Nanobody substitutions at the interface with a MarR family regulator

The target was a MarR family EPS-associated transcriptional regulator from Pseudomonadota.

Target sequence: MTPAEQVHLRILRIVEEEPQINQRQLAERLGASLGKTNYLLKALLNKGYIKAGSFLRAEDKLKYAYLLTPEGLGAKLRLTRNYLARKEEEYVAMKVEIERMRAELAAQDDQGKETKH

Starting nanobody, numbered sequentially along the chain: QLQLQESGPGLVKPSETLSLTCTVSGGSVSTDFVAWGWIRQPPGKGLEWIGHIFNGRYTNYEPSLENRVTISVDTSKNQFSLKLSSVTAADTAVYYCARFTMVDGEYHRGQGTLVTVSS

Co-folded model of the target and the binder:
Amino acid sequence: MTPAEQVHLRILRIVEEEPQINQRQLAERLGASLGKTNYLLKALLNKGYIKAGSFLRAEDKLKYAYLLTPEGLGAKLRLTRNYLARKEEEYVAMKVEIERMRAELAAQDDQGKETKH
Amino acid sequence: QLQLQESGPGLVKPSETLSLTCTVSGGSVSTDFVAWGWIRQPPGKGLEWIGHIFNGRYTNYEPSLENRVTISVDTSKNQFSLKLSSVTAADTAVYYCARFTMVDGEYHRGQGTLVTVSS
Repeated sequence: MTPAEQVHLRILRIVEEEPQINQRQLAERLGASLGKTNYLLKALLNKGYIKAGSFLRAEDKLKYAYLLTPEGLGAKLRLTRNYLARKEEEYVAMKVEIERMRAELAAQDDQGKETKH
Repeated sequence: QLQLQESGPGLVKPSETLSLTCTVSGGSVSTDFVAWGWIRQPPGKGLEWIGHIFNGRYTNYEPSLENRVTISVDTSKNQFSLKLSSVTAADTAVYYCARFTMVDGEYHRGQGTLVTVSS
């Protein structure tokens, strides 16, 4: 899973949770410049994962927001599965590293006992 | 200074197509992350959203009007337009063009133009 795909997943999650988020707020959440945020949003728009829509008409106030399309929801689910798989791989790698370090320490303890005179 | 000005016929016959143009000055119709939209207010009723064109490409329309509405952009004239086909008396309203920026949520509306659908 690439860094770009991780950012896409994060944006899709934020849009789903906060449809009325504007680009300045999104940039703040991502810790990214407004320009980089705009670039990322354009990529998702071009892929058809999000669209701009009007969905809240509280009397005389029109609201515009980013909405996930069916394709965007599908992408979010696929990217979530890929992210989970990567995190599970990282967990296994971490566990192997911990086991190696424990074995090294145990071998040093045994070696110290054998060389003690 | 950004200004939006509606233009078009004030009287349209039933079954014909209502056609309006919004001329944009003090800004560009090609501005990224802008929704260029149309709203209307029928007599004695609240505002109704008709639809918009976002980033000059992505259209979205009120579902009840979707089959009758086309919104388009003419970048050479710095204008966007509304066509509403097969009109009835229910389409009589004051029509407003509008600009909504997604960057900071700014909203601008024209002065409005009355369109009457009558025989």

All structures and effects on binding were computed from a model's assessment of the interface, and none was measured.

1. The predicted consequence of V103T was greatly weakened binding. In the starting nanobody, the first parent, V103 of CDR3 lay against target R24 and hydrogen-bonded through its backbone to target Q23. Threonine has a similar shape but trades a methyl for a hydroxyl. The mutant could not be placed reliably on the target, leaving the cause unclear.

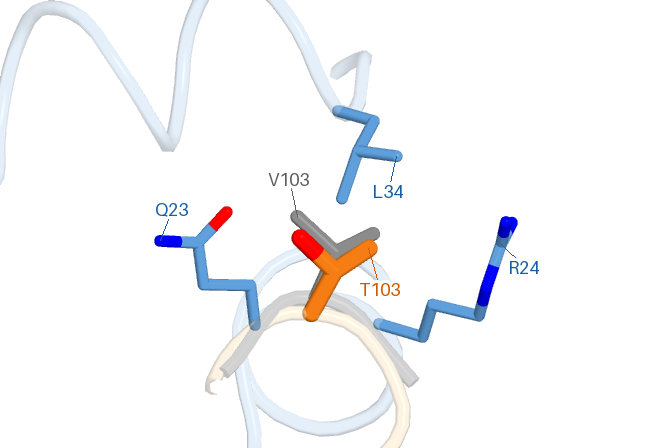
V103T beside target Q23, R24 and L34, with the old side chain gray, the new one orange and target residues blue. The close-ups each come from a single predicted structure, whose polar contacts are dashed; some don't hold up in repeat predictions, and the text doesn't count them.

2. At first pass, V103L seemed to hurt predicted binding badly. Leucine preserved the hydrophobic character next to target R24, but it is longer and branches farther from the backbone. No dependable complex emerged, suggesting that hydrophobicity alone was insufficient here.

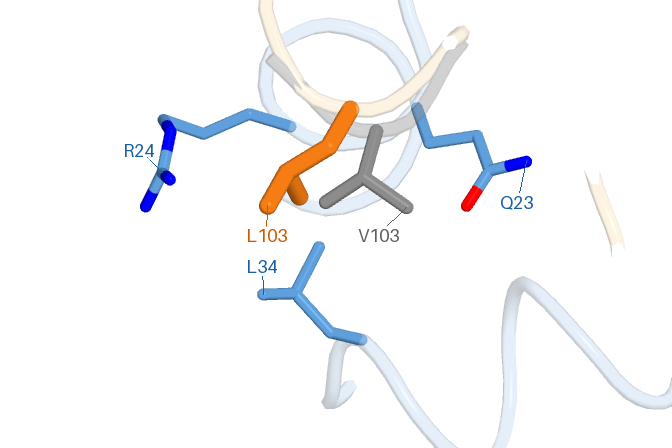
V103L beside target Q23, R24 and L34.

3. Mutant Y58M was classified as affinity-reducing in the prediction. Y58 of CDR2 had rested on target L45 and hydrogen-bonded to target N46. Methionine lacks both ring and hydroxyl, a plausible cost, although the mutant's placement was too uncertain to confirm it.

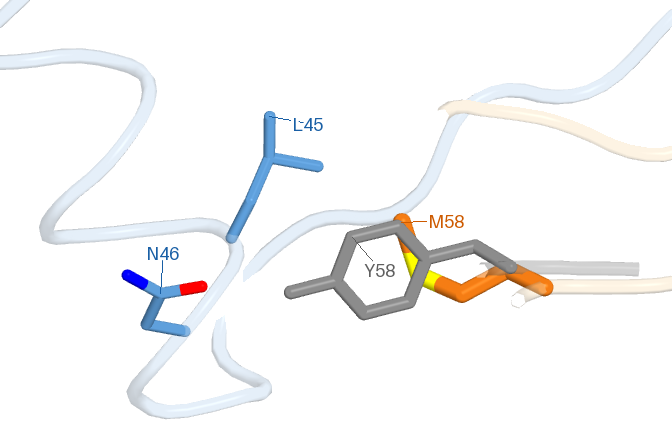
Y58M beside target L45 and N46.

4. Against the target, F54L/T101D was predicted to be strongly favorable, and it became the parent. L54 kept phenylalanine's contact with target L45 but left target A52, while position 101 made no persistent contact before or after. Binder H52 and M102 now packed against target A52, and F33 reached target L45. M102 lost target A65, and the backbone bonding of V103 to target Q23 changed. The smaller leucine may have let its neighbors settle, but an indirect effect of aspartate was also possible.

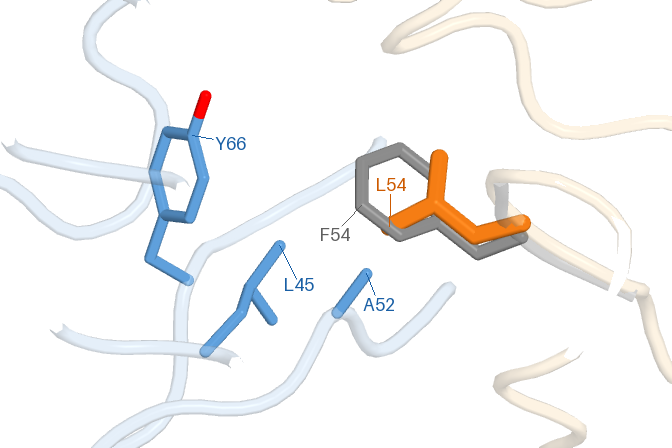
F54L beside target L45, A52 and Y66.

5. Set against F33L/H52Q, the parent remained by far the better predicted binder. F33 of CDR1 had touched target Q23, N38, L41, K42 and L45, while H52 had packed against target A52, G53 and Y64 and hydrogen-bonded to target S54. Removing both rings probably sacrificed much of this fit, though the mutant gave no trustworthy structure to inspect.

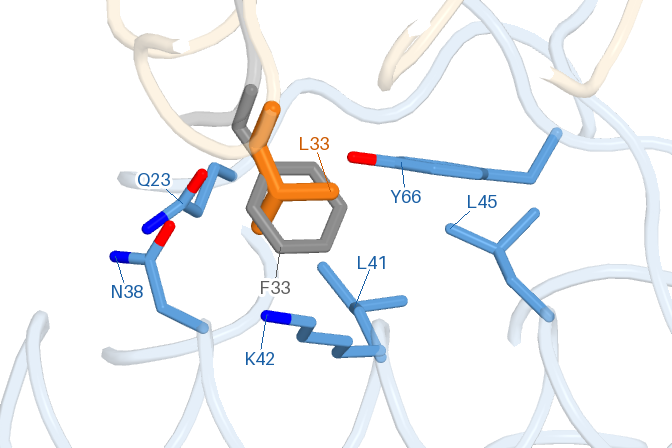
F33L beside target Q23, N38, L41, K42 and L45.

6. D32P/V103L, when placed in the parent, shifted modelled binding very unfavorably, and the binding geometry became uncertain. Proline could not replace the salt bridge from D32 to target K42. V103 had made backbone hydrogen bonds with target Q23 and R24 and touched target L34. Leucine there had already fared badly alone, so the cost of proline was unknown.

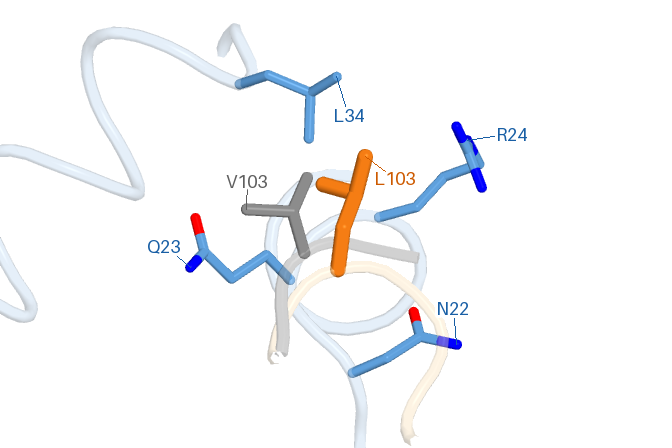
V103L beside target N22, Q23, R24 and L34.

7. The computed consequence of G105S was strengthened binding, and serine was carried forward. Glycine had only grazed target N22, whereas serine hydrogen-bonded to it, as suits a small hydroxyl beside an amide. Binder D104 also gained a salt bridge to target R24, perhaps because replacing glycine steadied CDR3.

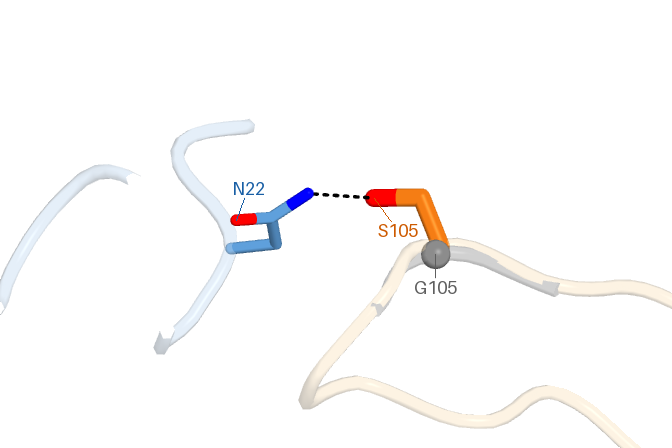
G105S beside target N22.

8. On a quick reading, Y58K/S105G seemed to hurt predicted binding severely. K58 still touched target L45 and hydrogen-bonded to its backbone, but lost tyrosine's bond to target N46. Glycine gave up the bond to target N22, and V103 stopped packing against target Q23. Undoing the helpful serine probably explained part of the decline.

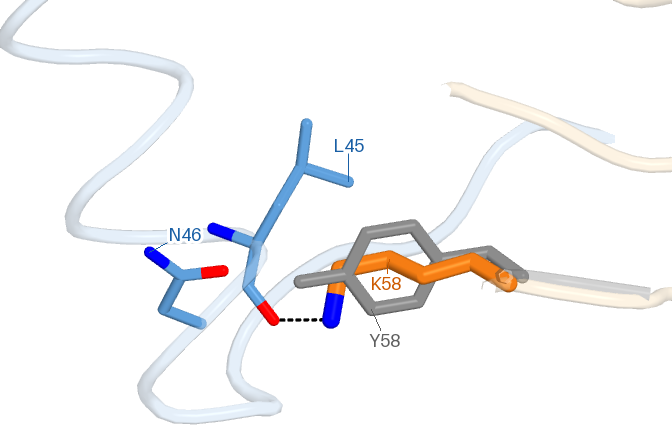
Y58K beside target L45 and N46.

9. The prediction classed L54F/V103E as affinity-reducing. F54 regained target A52, and E103 kept the backbone hydrogen bonds while forming a salt bridge with target R24. However, D104 lost its own bridge to that arginine, and W49 lost target L62. The new charge pair apparently just replaced an existing one, although neither substitution could be blamed alone.

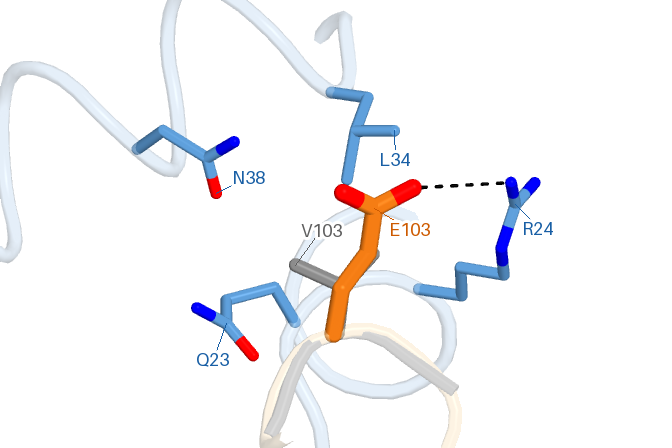
V103E beside target Q23, R24, L34 and N38.

10. For binding to the target, D104P/S105Y was computed to be highly unfavorable. It removed the side chains that had formed a salt bridge with target R24 and a hydrogen bond with target N22. A rigid proline beside a bulky tyrosine may have distorted CDR3, but no reliable arrangement of the complex was found.

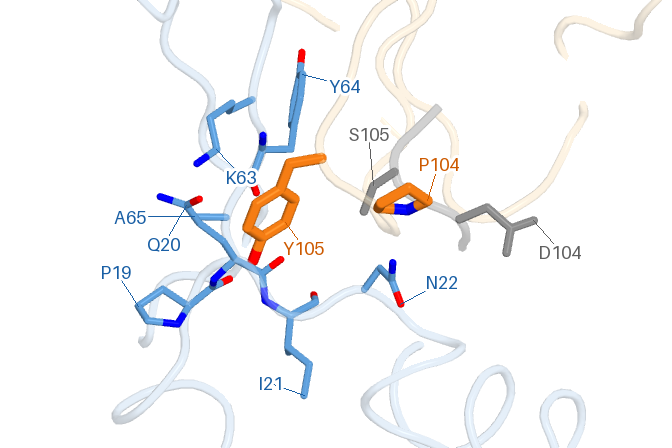
D104P/S105Y laid onto the parent's pose, near target P19, Q20, I21, N22, K63, Y64 and A65.

11. Compared with H52Y/Y107N, the parent was expected to be the better binder. Y52 hydrogen-bonded to the backbone of target A52 but lost histidine's contacts with target Y64. Y107 had lain against target K61 and L62, whereas the short, polar asparagine scarcely reached the latter. A35 also lost target Y64, and W49 its bond to target S54, suggesting a generally looser fit along the target's strands.

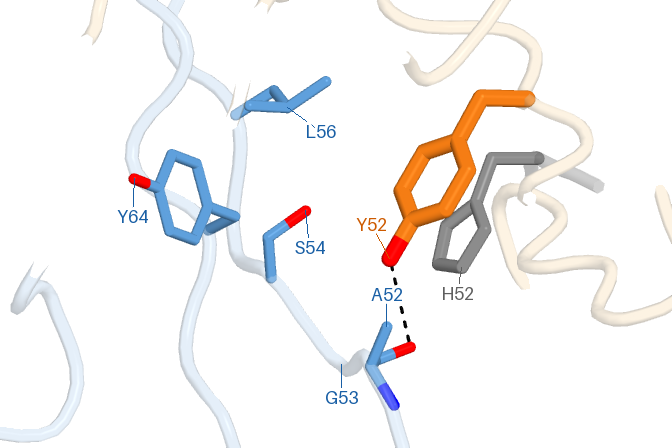
H52Y beside target A52, G53, S54, L56 and Y64.

12. D104Y, when placed in the parent, left predicted binding about where it was, and aspartate was retained. The salt bridge to target R24 gave way to tyrosine packing against the same residue. Aromatic rings often sit well against arginine, so one interaction may have compensated for the other.

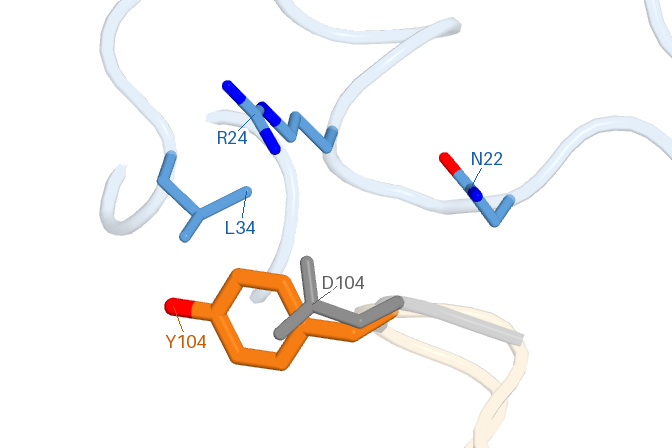
D104Y beside target N22, R24 and L34.

13. A35L/F100V resulted in stronger predicted binding and became the parent. Position 35 still touched target Y64, and position 100 still touched target L62 and Y64, so enlarging one side chain while shrinking the other may have distributed the bulk better. Framework I39 gained target L56, while W49 lost target L62. H52 traded packing on target A52 and a bond to target Y64 for packing on target G53 and a bond to the backbone of target A52. Neither substitution was tested alone.

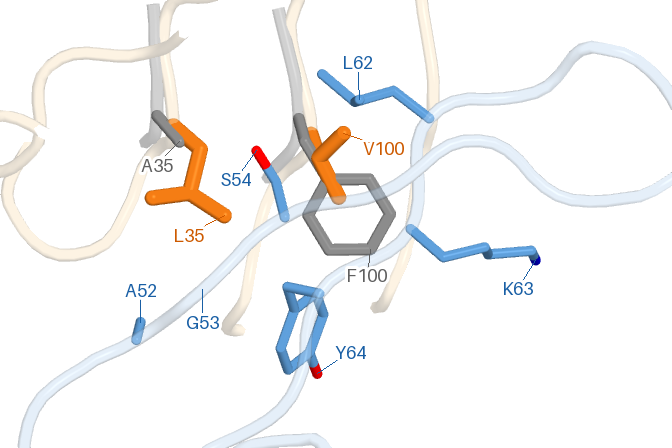
A35L/F100V beside target A52, G53, S54, L62, K63 and Y64.

14. At first pass, V100L/Y107L seemed binding-neutral in the model, and the parent was kept. L100 added target K63 to valine's contacts, while L107 held target L62 but released target K61, and I39 lost target L56. Gains and losses in packing may have cancelled.

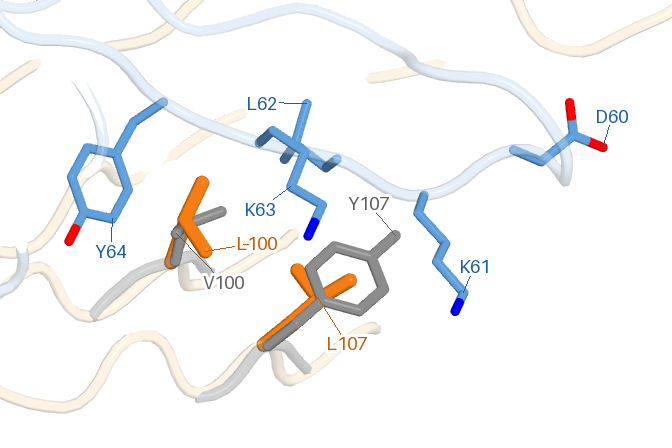
V100L/Y107L beside target K61, L62, K63 and Y64.

15. Mutant Y58N/Y107L was computationally classified as affinity-reducing. L107 preserved the contacts with target K61 and L62, but the short N58 kept no lasting hold on target L45 or N46. New contacts from M102 to target Y64 and V103 to target R24 evidently did not compensate. This pointed toward position 58 without isolating it.

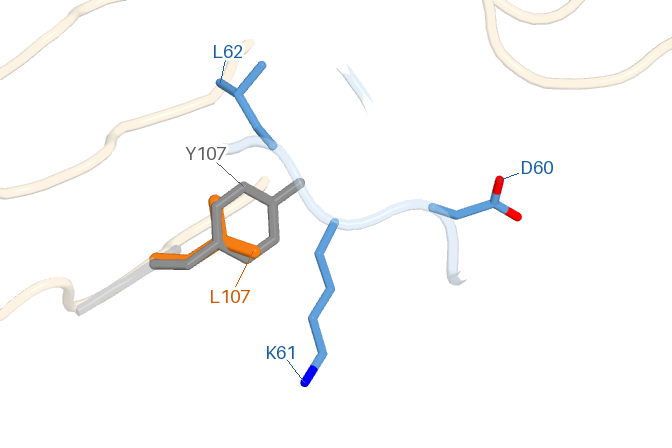
Y107L beside target D60, K61 and L62.

16. Against the target, H52S/V103Y was predicted to be unfavorable. Serine kept a hydrogen bond to target S54 but lost histidine's packing and its bond to the backbone of target A52. Y103 retained the backbone bonds and target L34 but no longer packed against target Q23. Elsewhere, W49 and S105 gained contacts and D32 lost its packing on target K42, so the cost may have been spread across the interface.

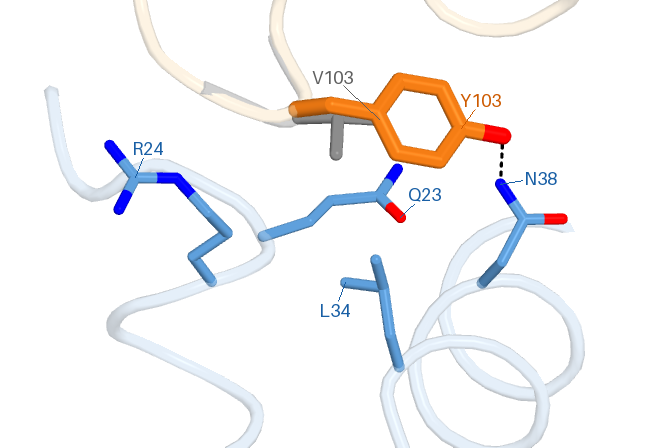
V103Y beside target Q23, R24, L34 and N38.

17. Set against D32E/F33Q, the parent remained the better binder in the model. Glutamate preserved both the packing and the salt bridge with target K42. Q33 hydrogen-bonded to target Q23 but abandoned the helical patch of target N38, L41, K42 and L45. Losing the ring's nonpolar cover seemed the likelier cause, though the substitutions were not separated.

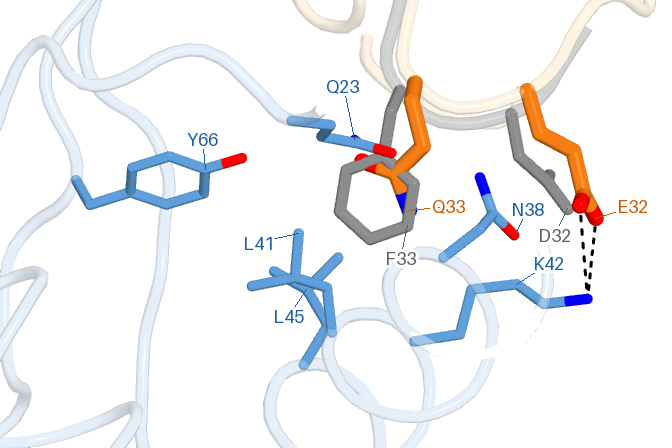
D32E/F33Q beside target Q23, N38, L41, K42 and L45.

18. V100Y/V103W, when placed in the parent, shifted computed binding sharply for the worse. Y100 kept target Y64 but lost target L62, and W103 reached target N38 but lacked the backbone bonds to target Q23 and R24. Despite some new packing elsewhere, I39 and W49 both left target L56, and H52 lost its bond to target S54. The large rings may have pushed the binder out of register.

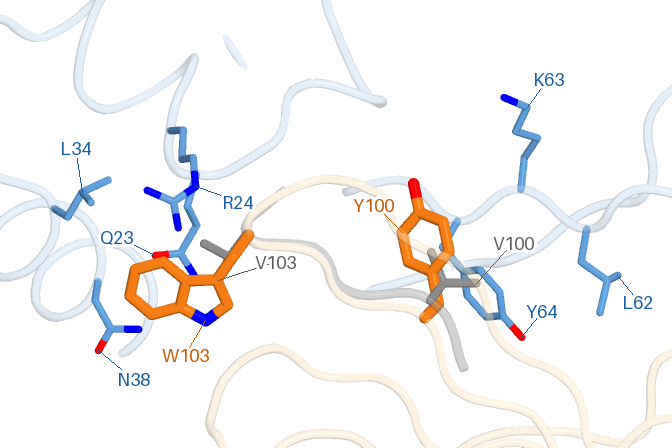
V100Y/V103W beside target Q23, R24, L34, N38, L62 and Y64.

19. The predicted consequence of L54T/M102N was much weaker binding. T54 lost leucine's contact with target L45. N102 gained hydrogen bonds to target Y66 and the backbone of target I21, but lost methionine's packing against target A52. Y58 also disengaged from target L45 and N46, and H52 lost its bond to target A52. The added polar contacts apparently could not repay the loosening of CDR2.

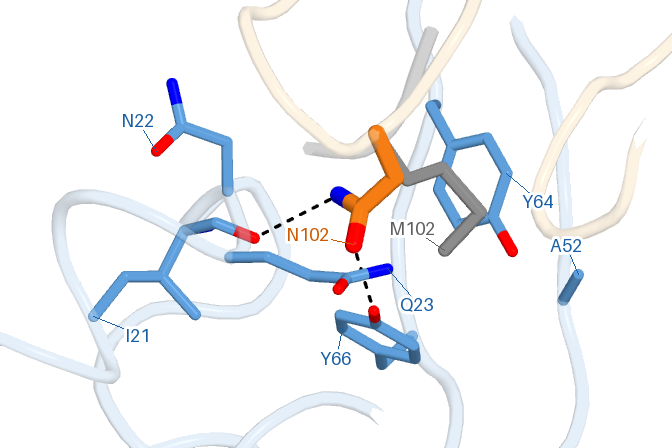
M102N beside target I21, Q23, A52, Y64 and Y66.

The best design overall was mutant 13, which carried A35L/F54L/F100V/T101D/G105S. Its interface was modelled with confidence, and its predicted binding was far better than that of the starting nanobody.

Final sequence: QLQLQESGPGLVKPSETLSLTCTVSGGSVSTDFVLWGWIRQPPGKGLEWIGHILNGRYTNYEPSLENRVTISVDTSKNQFSLKLSSVTAADTAVYYCARVDMVDSEYHRGQGTLVTVSS

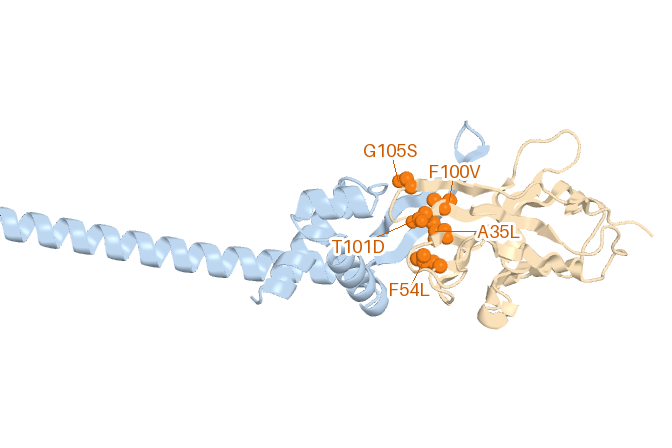
The final complex, with the target pale blue, the binder pale orange and side chains that differ from the start as orange spheres.

Along the target's helix, the predictions favored nonpolar packing with polar partners alongside. Binder F33, L54 and Y58 shared target L45, Y58 hydrogen-bonded to target N46, and an acidic residue at binder position 32 paired with target K42. On the target's strands, they favored the aliphatic pair L35 and V100 against target Y64, H52 bonding to target A52 and S54, and M102 lying against target A52, Y64 and Y66. Framework I39 and W49 covered target L56, and Y107 covered target K61 and L62. In CDR3, the preferred arrangement had V103 pairing its backbone with target Q23 and R24 and a small serine at 105 bonding to target N22, while position 104 accepted aspartate or tyrosine.

The predictions disfavored every mutant that replaced binder F33, H52, Y58 or V103, although many carried a second substitution. They also argued against proline with a bulky neighbor at 104 and 105, large rings together at 100 and 103, and polar residues together at 54 and 102. A new hydrogen bond was favored when it added to the existing fit, but seldom when it came at the price of established packing.